User: How does this antibody Fv sit on its target, a STAS/SEC14 domain-containing protein from Sphingomonas?

Target: MSIDAYSINVDPSRHLVDIAVRGLWTVETVSRYRTDIAQVIGTLRAHGCAVGQHLTLLDITGFIVQVQEVTALLAGMAAEPEFATRCAAIVVEAPLLRMQARRVLPHYGVFAERGPALEWLLSDRPAAPE

Starting design: VH: QVQLVQSGAEVKKPGSSVKVSCKASGYTFTNRAIHWVRQAPGQGLEWMGWIALDDGDTQYNEKFKGRVTITADKSTSTAYMELSSLRSEDTAVYYCARQEKGILYWGQGTTVTVSS VL: DIQMTQSPSSLSASVGDRVTITCKASQNINIYLAWYQQKPGKAPKSLISSARYRQSGVPSRFSGSGSGTDFTLTISSLQPEDFATYFCQQYSSDPWTFGQGTKVEIK

Predicted complex (target, then binder):
């Protein structure tokens, strides 16, 4: 079965996880997404990128309004230390949704387009942990 | 690279208003926010709110709702914080700060003294 | 609002001492915690973001750790220029809140 609910692309040389999400998700979609993200983080850790060192680009331009159960599961996932990111940029096309994202995700950079978001994420190199 | 330069110290009477400016020089980032934080003498830091320089979106700390207005002039890369109905407890150093990927770059601070 | 509680409120130490300052959040803030140093009459200076990422130009004797609700700033060998007040700050959710500060004084 071909699933186009999300794509996850990893650039290990930049410690970058590039996520695009689309459509209407189910609880099963969230479960699969969680597993795939955990595997990506594990792979990065195996190549010297510790938890919380990676950069995240999260493109939600293809996302439509999700049911409350799905949003609660995603919020719960985002709160777990396992899924921590050093820095995240969210791509949100509609101006009102960008204003809402700034309020909900004050630690994210909020952008209308992927280009500026990626440029922002890559503008400084992270300092190495001790 | 990014420099935040604030307007000079102010002495104000109770009941008046103050407007502090914060100019970003050397570089202006789109999709960046300017935060305002104050520190009363001998006290901790208190976040007041932010403004997004690209579209003027704002968020305020509920404690200041109704008394604080944060604005920006995108053409001059300058943010402003106006605090109205001043009281003696508003005596503080007012800082602007720019967040860059989890890091705050602070202005030099503006001392506002409210006294009769 | 997320309350940030620092321990201790103040401490006295000598040059060369190892100093540990803790910060507790009233709810889970993941890694979205920053540490600042402030000297009298000066603006705060950012030391660490994302709980453990030392900022450019910050000496390696400063380190941060923790996630969730419990965080620590460590100065491995205190230097004369490190006598200051240290603040933690959460940026997980609005309003952003700061710890009350820890004053590190010369013994």
């Amino acid at each position: 079965m071909s699933i186009d609910a999300y794509s996850i692309n990893v650039d290990p040389s930049r410690h970058l996880v590039d996520i695009a999400v689309r459509g209407l998700w189910t609880v099963e979609t969230v479960s699969r997404y969680r597993t795939d993200i955990a595997q990506v983080i594990g792979t990065l850790r195996a190549h010297g990128c510790a938890v919380g060192q990676h950069l995240t680009l999260l493109d939600i331009t293809g996302f439509i309004v999700q049911v409350q159960e799905v949003t609660a599961l995603l919020a719960g996932m985002a709160a777990e230390p396992e899924f921590a990111t050093r820095c995240a940029a969210i791509v949100v096309e509609a101006p009102l949704l960008r204003m809402q994202a700034r309020r909900v995700l004050p630690h994210y950079g909020v952008f209308a387009e992927r280009g500026p978001a990626l440029e922002w994420l890559l503008s400084d190199r992270p300092a190495a942990p001790e | 690279q990014v420099q935040l330069v604030q307007s000079g110290a102010e002495v104000k009477k109770p009941g008046s208003s103050v407007k502090v400016s914060c100019k970003a020089s050397g570089y202006t980032f789109t999709n960046r926010a300017i935060h305002w934080v104050r520190q009363a003498p001998g006290q901790g830091l208190e976040w007041m709110g932010w403004i997004a320089l690209d579209d003027g979106d704002t968020q305020y700390n509920e404690k200041f709702k109704g008394r604080v207005t944060i604005t920006a002039d995108k053409s001059t890369s300058t943010a402003y914080m106006e605090l109205s109905s001043l009281r003696s407890e508003d005596t503080a150093v007012y800082y602007c700060a720019r967040q860059e990927k989890g890091i705050l770059y602070w202005g030099q601070g503006t001392t506002v003294t409210v006294s009769s | 609002d997320i309350q940030m509680t620092q321990s201790p409120s103040s401490l006295s130490a000598s040059v060369g001492d190892r100093v540990t300052i803790t910060c507790k959040a009233s709810q889970n803030i993941n890694i979205y915690l920053a540490w600042y140093q402030q000297k009298p009459g000066k603006a705060p200076k950012s030391l660490i973001s994302s709980a453990r990422y030392r900022q450019s130009g910050v000496p390696s004797r400063f380190s941060g750790s923790g996630s969730g609700t419990d965080f620590t700033l460590t100065i491995s060998s205190l230097q004369p220029e490190d006598f200051a007040t240290y603040f933690c700050q959460q940026y997980s959710s609005d309003p952003w809140t700061f710890g009350q500060g820890t004053k590190v004084e010369i013994k």

Model: HC and LC mark the binder's heavy and light chains, each numbered sequentially; unmarked residues are the target's. HC Asp54, HC Asp55 and HC Asp57 form salt bridges with Arg102, while HC Lys101 rests against Cys87 and Trp120. LC Tyr32 and LC Tyr91 meet His107. All structures and binding effects here are computed estimates, untested by experiment.

User: Do alanine in place of LC Tyr32 and threonine in place of LC Ser92 make the binder less effective?

Model: Yes, it is predicted to be less effective, so neither stays. Originally the tyrosine packs against His107 and the serine's backbone hydrogen-bonds to it. Losing the ring may matter, but the variant has no reliable pose, and this step cannot separate the mutations.

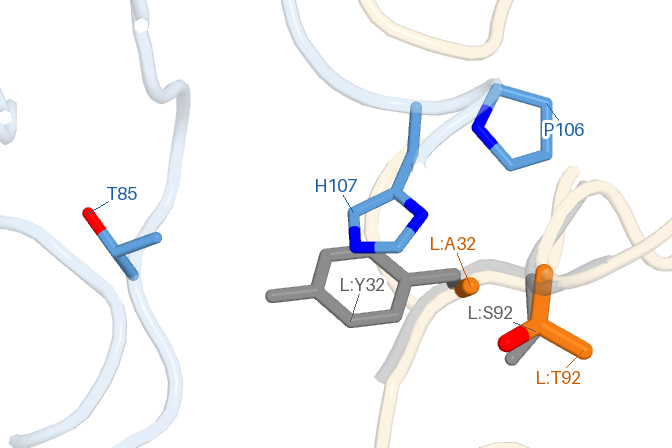
LC Tyr32 to alanine and LC Ser92 to threonine, overlaid on the earlier pose near Thr85, Pro106 and His107, with old side chains gray, new ones orange and target residues blue. Throughout, dashed lines are the polar contacts of just the one model drawn; the text follows the consensus of the predictions, so the two can differ.

User: Tell me plainly whether glycine in place of HC Lys101 helps or harms.

Model: It harms predicted binding and is dropped. Glycine has no side chain to reproduce the lysine's packing on Cys87 and Trp120, and a hydrogen bond to Ser123 may go too, though the new pose is uncertain.

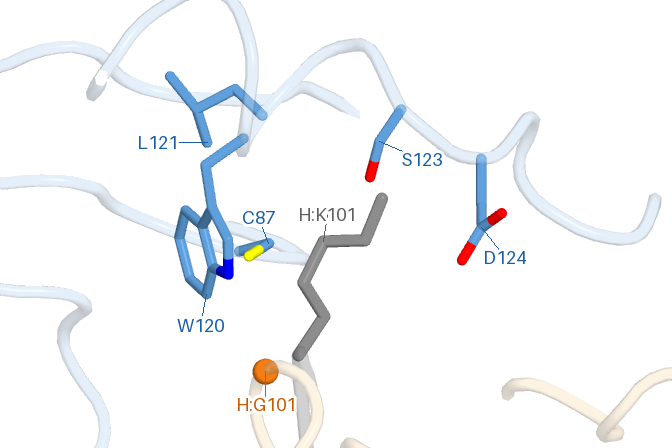
HC Lys101 to glycine, overlaid on the earlier pose near Cys87, Trp120 and Ser123.

User: Would tyrosine in place of LC Asp94 mature affinity?

Model: Yes, predicted affinity rises greatly, and this becomes the working design. The aspartate only grazes Pro106, whereas tyrosine packs against it, probably because aromatic faces suit proline rings. Elsewhere, LC Asn30 and LC Arg54 gain hydrogen bonds to the target's backbone, while HC Gln59 loses one to Arg103.

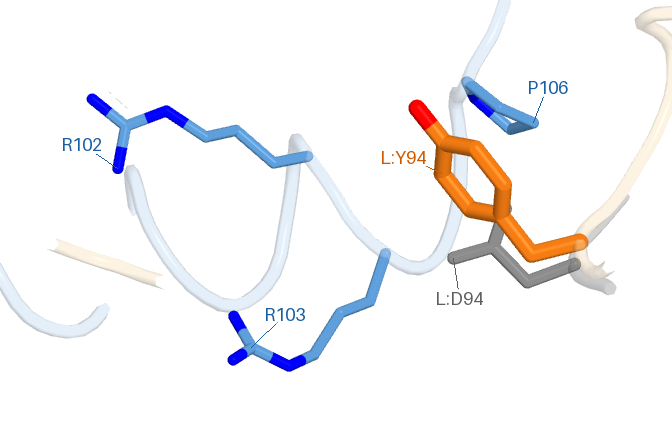
LC Asp94 to tyrosine, with Arg102, Arg103 and Pro106.

User: Can I order arginine in place of LC Ser92 without losing binding?

Model: Yes, binding is expected to hold steady. Arginine turns a glancing contact with His107 into packing, but without evident benefit, so serine stays.

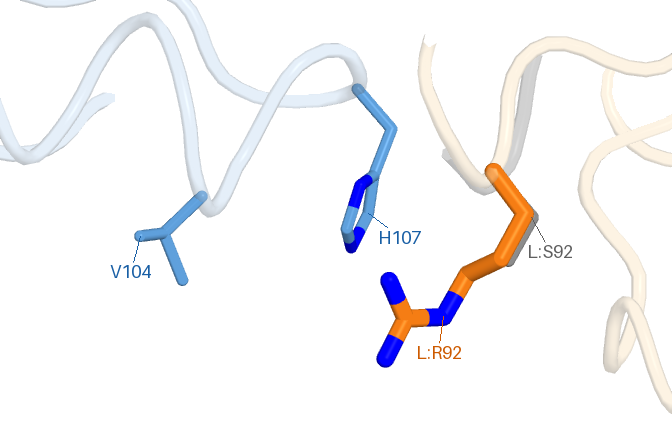
LC Ser92 to arginine, with Val104 and His107.

User: Is complex formation favoured or disfavoured by serine in place of HC Asp54?

Model: Neither, by prediction, and the working design stands. A salt bridge to Arg102 dwindles to a faint touch; perhaps the neighbouring aspartates offer that arginine enough negative charge.

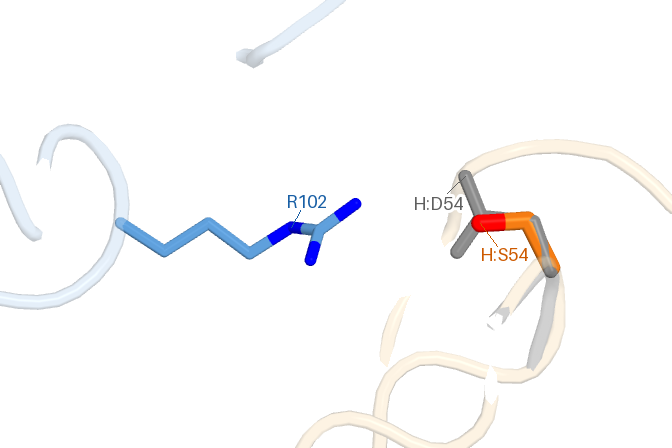
HC Asp54 to serine, with Arg102.

User: Do tyrosine in place of HC Arg32 and glycine in place of LC Ser92 make the binder less effective?

Model: No, it is modelled as more effective, and both carry forward. In the working design the arginine has no lasting contact, whereas tyrosine lies against Trp120. Glycine, like serine, only brushes Pro106 and His107. HC Asn31 gains a hydrogen bond to Glu119, while HC Glu100 and HC Lys101 lose theirs to Trp120. Aromatic packing plausibly helps, but this step alone cannot assign credit.

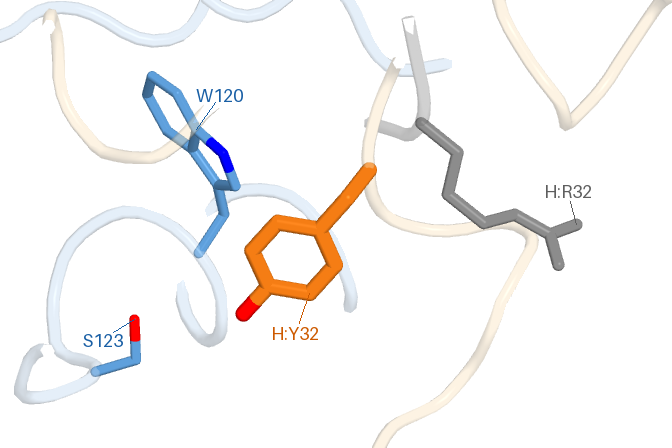
HC Arg32 to tyrosine, with Trp120 and Ser123.

User: Does threonine in place of HC Ile103 help or harm?

Model: It helps predicted binding and joins the working design. Neither residue holds a target contact, so there is no direct explanation. HC Lys101 newly packs against Leu55, suggesting that the smaller, more polar side chain lets the loop settle differently.

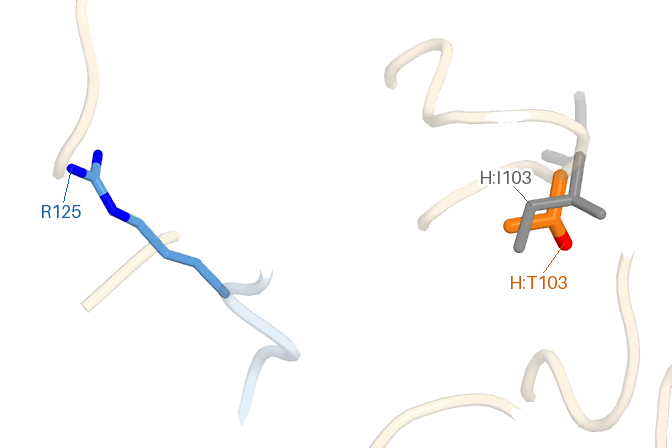
HC Ile103 to threonine, with Arg125.

User: Would arginine in place of HC Gln99, with serine in place of LC Gly92, count as affinity maturation?

Model: No, computed affinity stays flat, and neither is kept. Arginine retains the backbone hydrogen bond to Trp120 and adds a bond to Pro106's backbone, while serine skims Pro106 and His107 as glycine does. The extra bond may only repay the cost of shedding water.

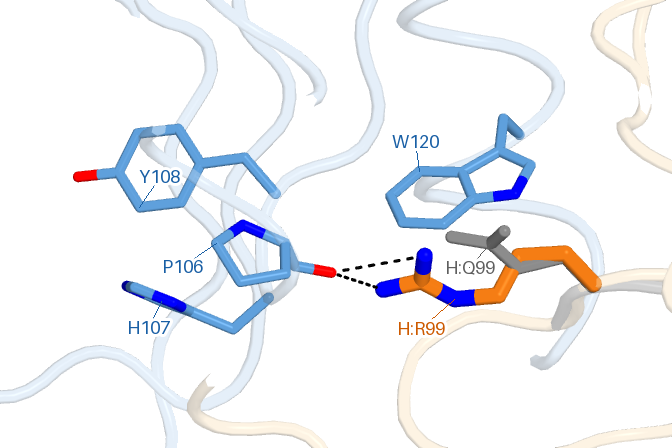
HC Gln99 to arginine, with Pro106, His107, Tyr108 and Trp120.

User: Can I safely order serine in place of HC Gly102?

Model: No, binding is predicted to drop, so glycine stays. Glycine lightly touches Cys87; serine hydrogen-bonds to Arg86's backbone. However, HC Lys101 leaves Leu55 and approaches the positive charge of Arg86, which may outweigh the new bond.

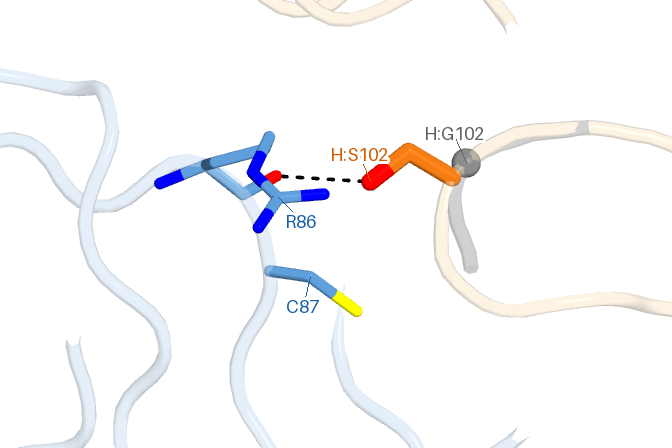
HC Gly102 to serine, with Arg86 and Cys87.

User: Is complex formation favoured or disfavoured by arginine in place of HC Tyr32?

Model: Disfavoured in the predictions, so tyrosine remains. Arginine still meets Trp120 but lacks tyrosine's hydrogen bond to Ser123. The pose shifts, and contacts with Glu119 and Leu55 are among those lost. This lone reversal supports a contribution from tyrosine in the earlier pair.

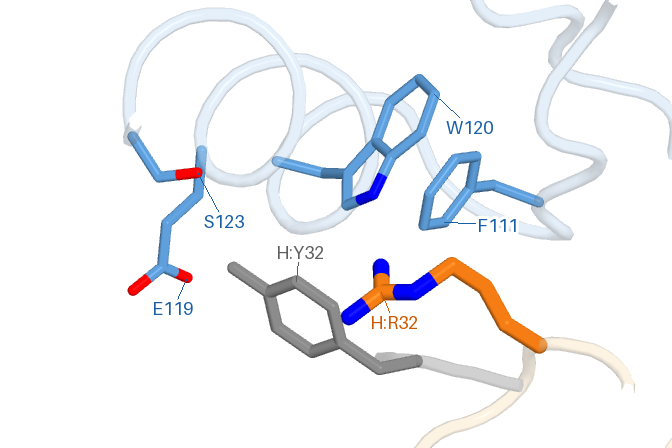
HC Tyr32 to arginine, with Phe111, Glu119, Trp120 and Ser123.

User: Does glycine in place of HC Asp55 render the binder less effective?

Model: Yes, it is predicted to be far less effective and is set aside. The aspartate bridges both Arg98 and Arg102, while glycine holds neither. HC Asp57 also loses its salt bridge to Arg103, so lost charge and added flexibility may together unsettle this acidic loop.

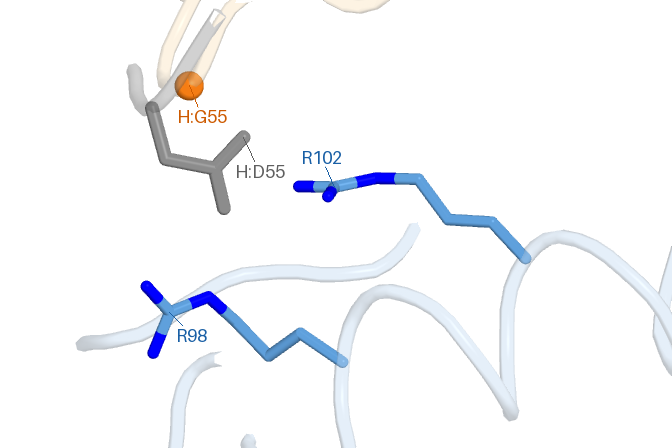
HC Asp55 to glycine, with Arg98 and Arg102.

User: Plainly, does arginine in place of HC Gly26 help or harm?

Model: It harms modelled binding severely and is discarded. Neither residue keeps a target contact, so the cause is unclear. HC Lys101 loses its packing on Leu55 and Trp120; possibly glycine permits a backbone shape that supports the neighbouring loops.

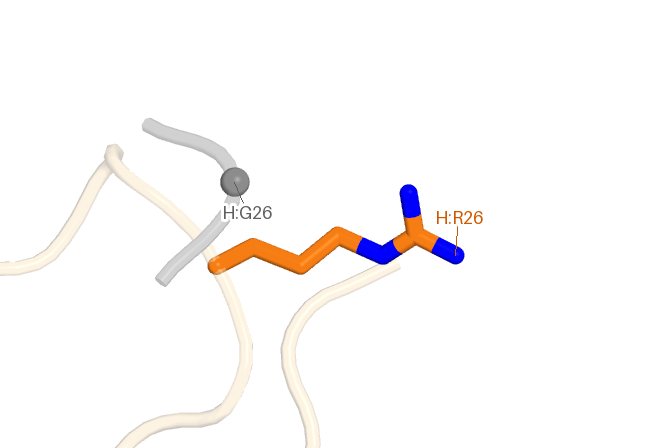
HC Gly26 to arginine, with no target residue near enough to draw.

User: Is tryptophan in place of LC Ser56 an affinity-maturing mutation?

Model: No, predicted affinity is about level, so serine stays. Tryptophan reaches Arg125 where serine holds nothing, and HC Tyr105 meets Pro129, but HC Tyr32 loses its bond to Ser123. These changes may cancel.

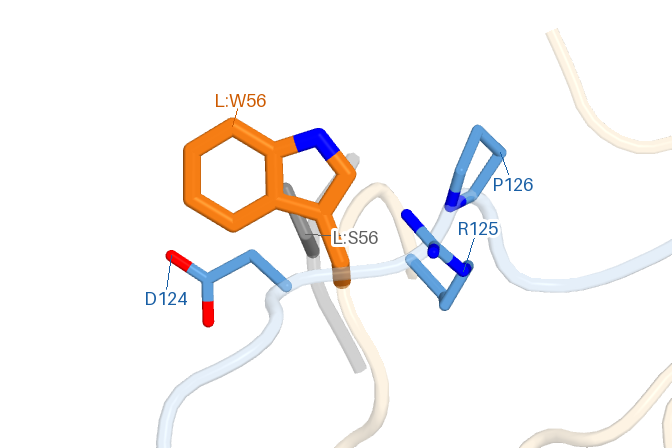
LC Ser56 to tryptophan, with Asp124, Arg125 and Pro126.

User: Can I order leucine in place of LC Tyr32 without worrying?

Model: No, binding is expected to fall, and tyrosine is retained. Both pack against His107, so contact alone does not explain it. A flat aromatic ring may fit the histidine better than a branched aliphatic chain.

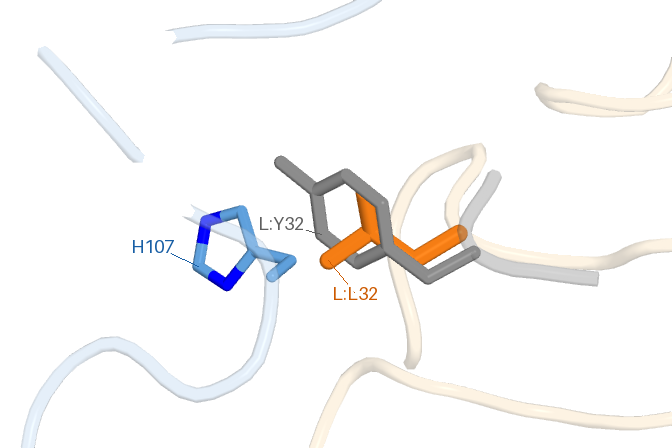
LC Tyr32 to leucine, with His107.

User: Do arginine in place of HC Thr58 and threonine in place of LC Ile31 favour or disfavour the complex?

Model: Neither; predicted formation is essentially unaffected, and the working design stands. HC position 58 bonds to Arg103 through its backbone, which arginine also supplies. The LC threonine gives up only isoleucine's faint contacts with Gly52, Thr85 and Arg86.

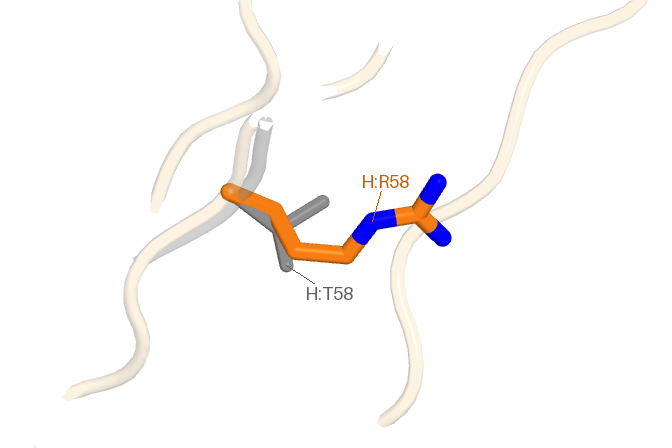
HC Thr58 to arginine, with no target residue near enough to draw.

User: Does isoleucine in place of HC Tyr32 make the binder less effective?

Model: Yes, far less effective by prediction, so it is not adopted. Isoleucine keeps neither the Trp120 packing nor the Ser123 hydrogen bond, perhaps because it is too short. The pose moves, and HC Asp55 loses its salt bridge to Arg98.

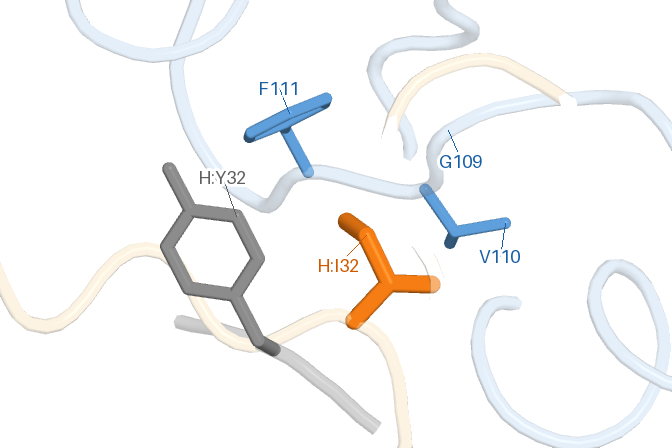
HC Tyr32 to isoleucine, with the old binder overlaid on the new pose near Gly109, Val110 and Phe111.

User: Which design is best overall?

Model: The one carrying HC Tyr32, HC Thr103, LC Gly92 and LC Tyr94. Its predicted binding is far better than the starting design's, and its interface is confidently modelled.

Final design: VH: QVQLVQSGAEVKKPGSSVKVSCKASGYTFTNYAIHWVRQAPGQGLEWMGWIALDDGDTQYNEKFKGRVTITADKSTSTAYMELSSLRSEDTAVYYCARQEKGTLYWGQGTTVTVSS VL: DIQMTQSPSSLSASVGDRVTITCKASQNINIYLAWYQQKPGKAPKSLISSARYRQSGVPSRFSGSGSGTDFTLTISSLQPEDFATYFCQQYGSYPWTFGQGTKVEIK

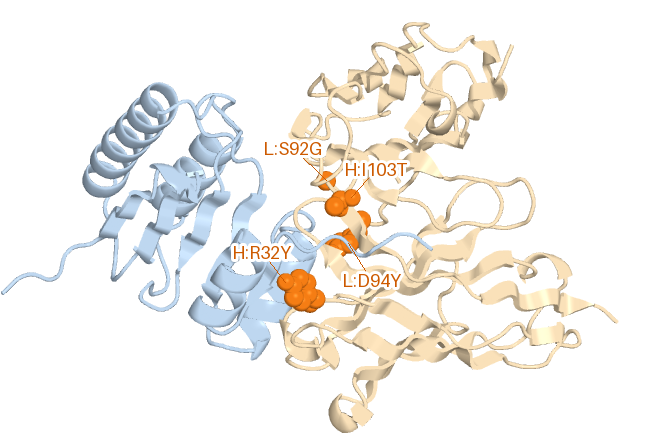
The whole final complex, with the target pale blue, the binder pale orange and side chains that differ from the start as orange spheres.

User: What does this target want from a binder?

Model: The predictions favour tyrosines at three places: LC 94 against Pro106, LC 32 against His107, and HC 32 against Trp120 and Ser123. They also favour an acidic HC Asp55 facing Arg98 and Arg102, and the long HC Lys101 reaching Leu55, Cys87 and Trp120, with threonine preferred to isoleucine nearby at HC 103.

They argue against aliphatic replacements at position 32 of either chain, stripping the side chain from HC Asp55 or HC Lys101, and enlarging HC Gly26 or HC Gly102. HC 54, LC 56 and LC 92 appear more tolerant, and an added contact alone need not improve predicted binding.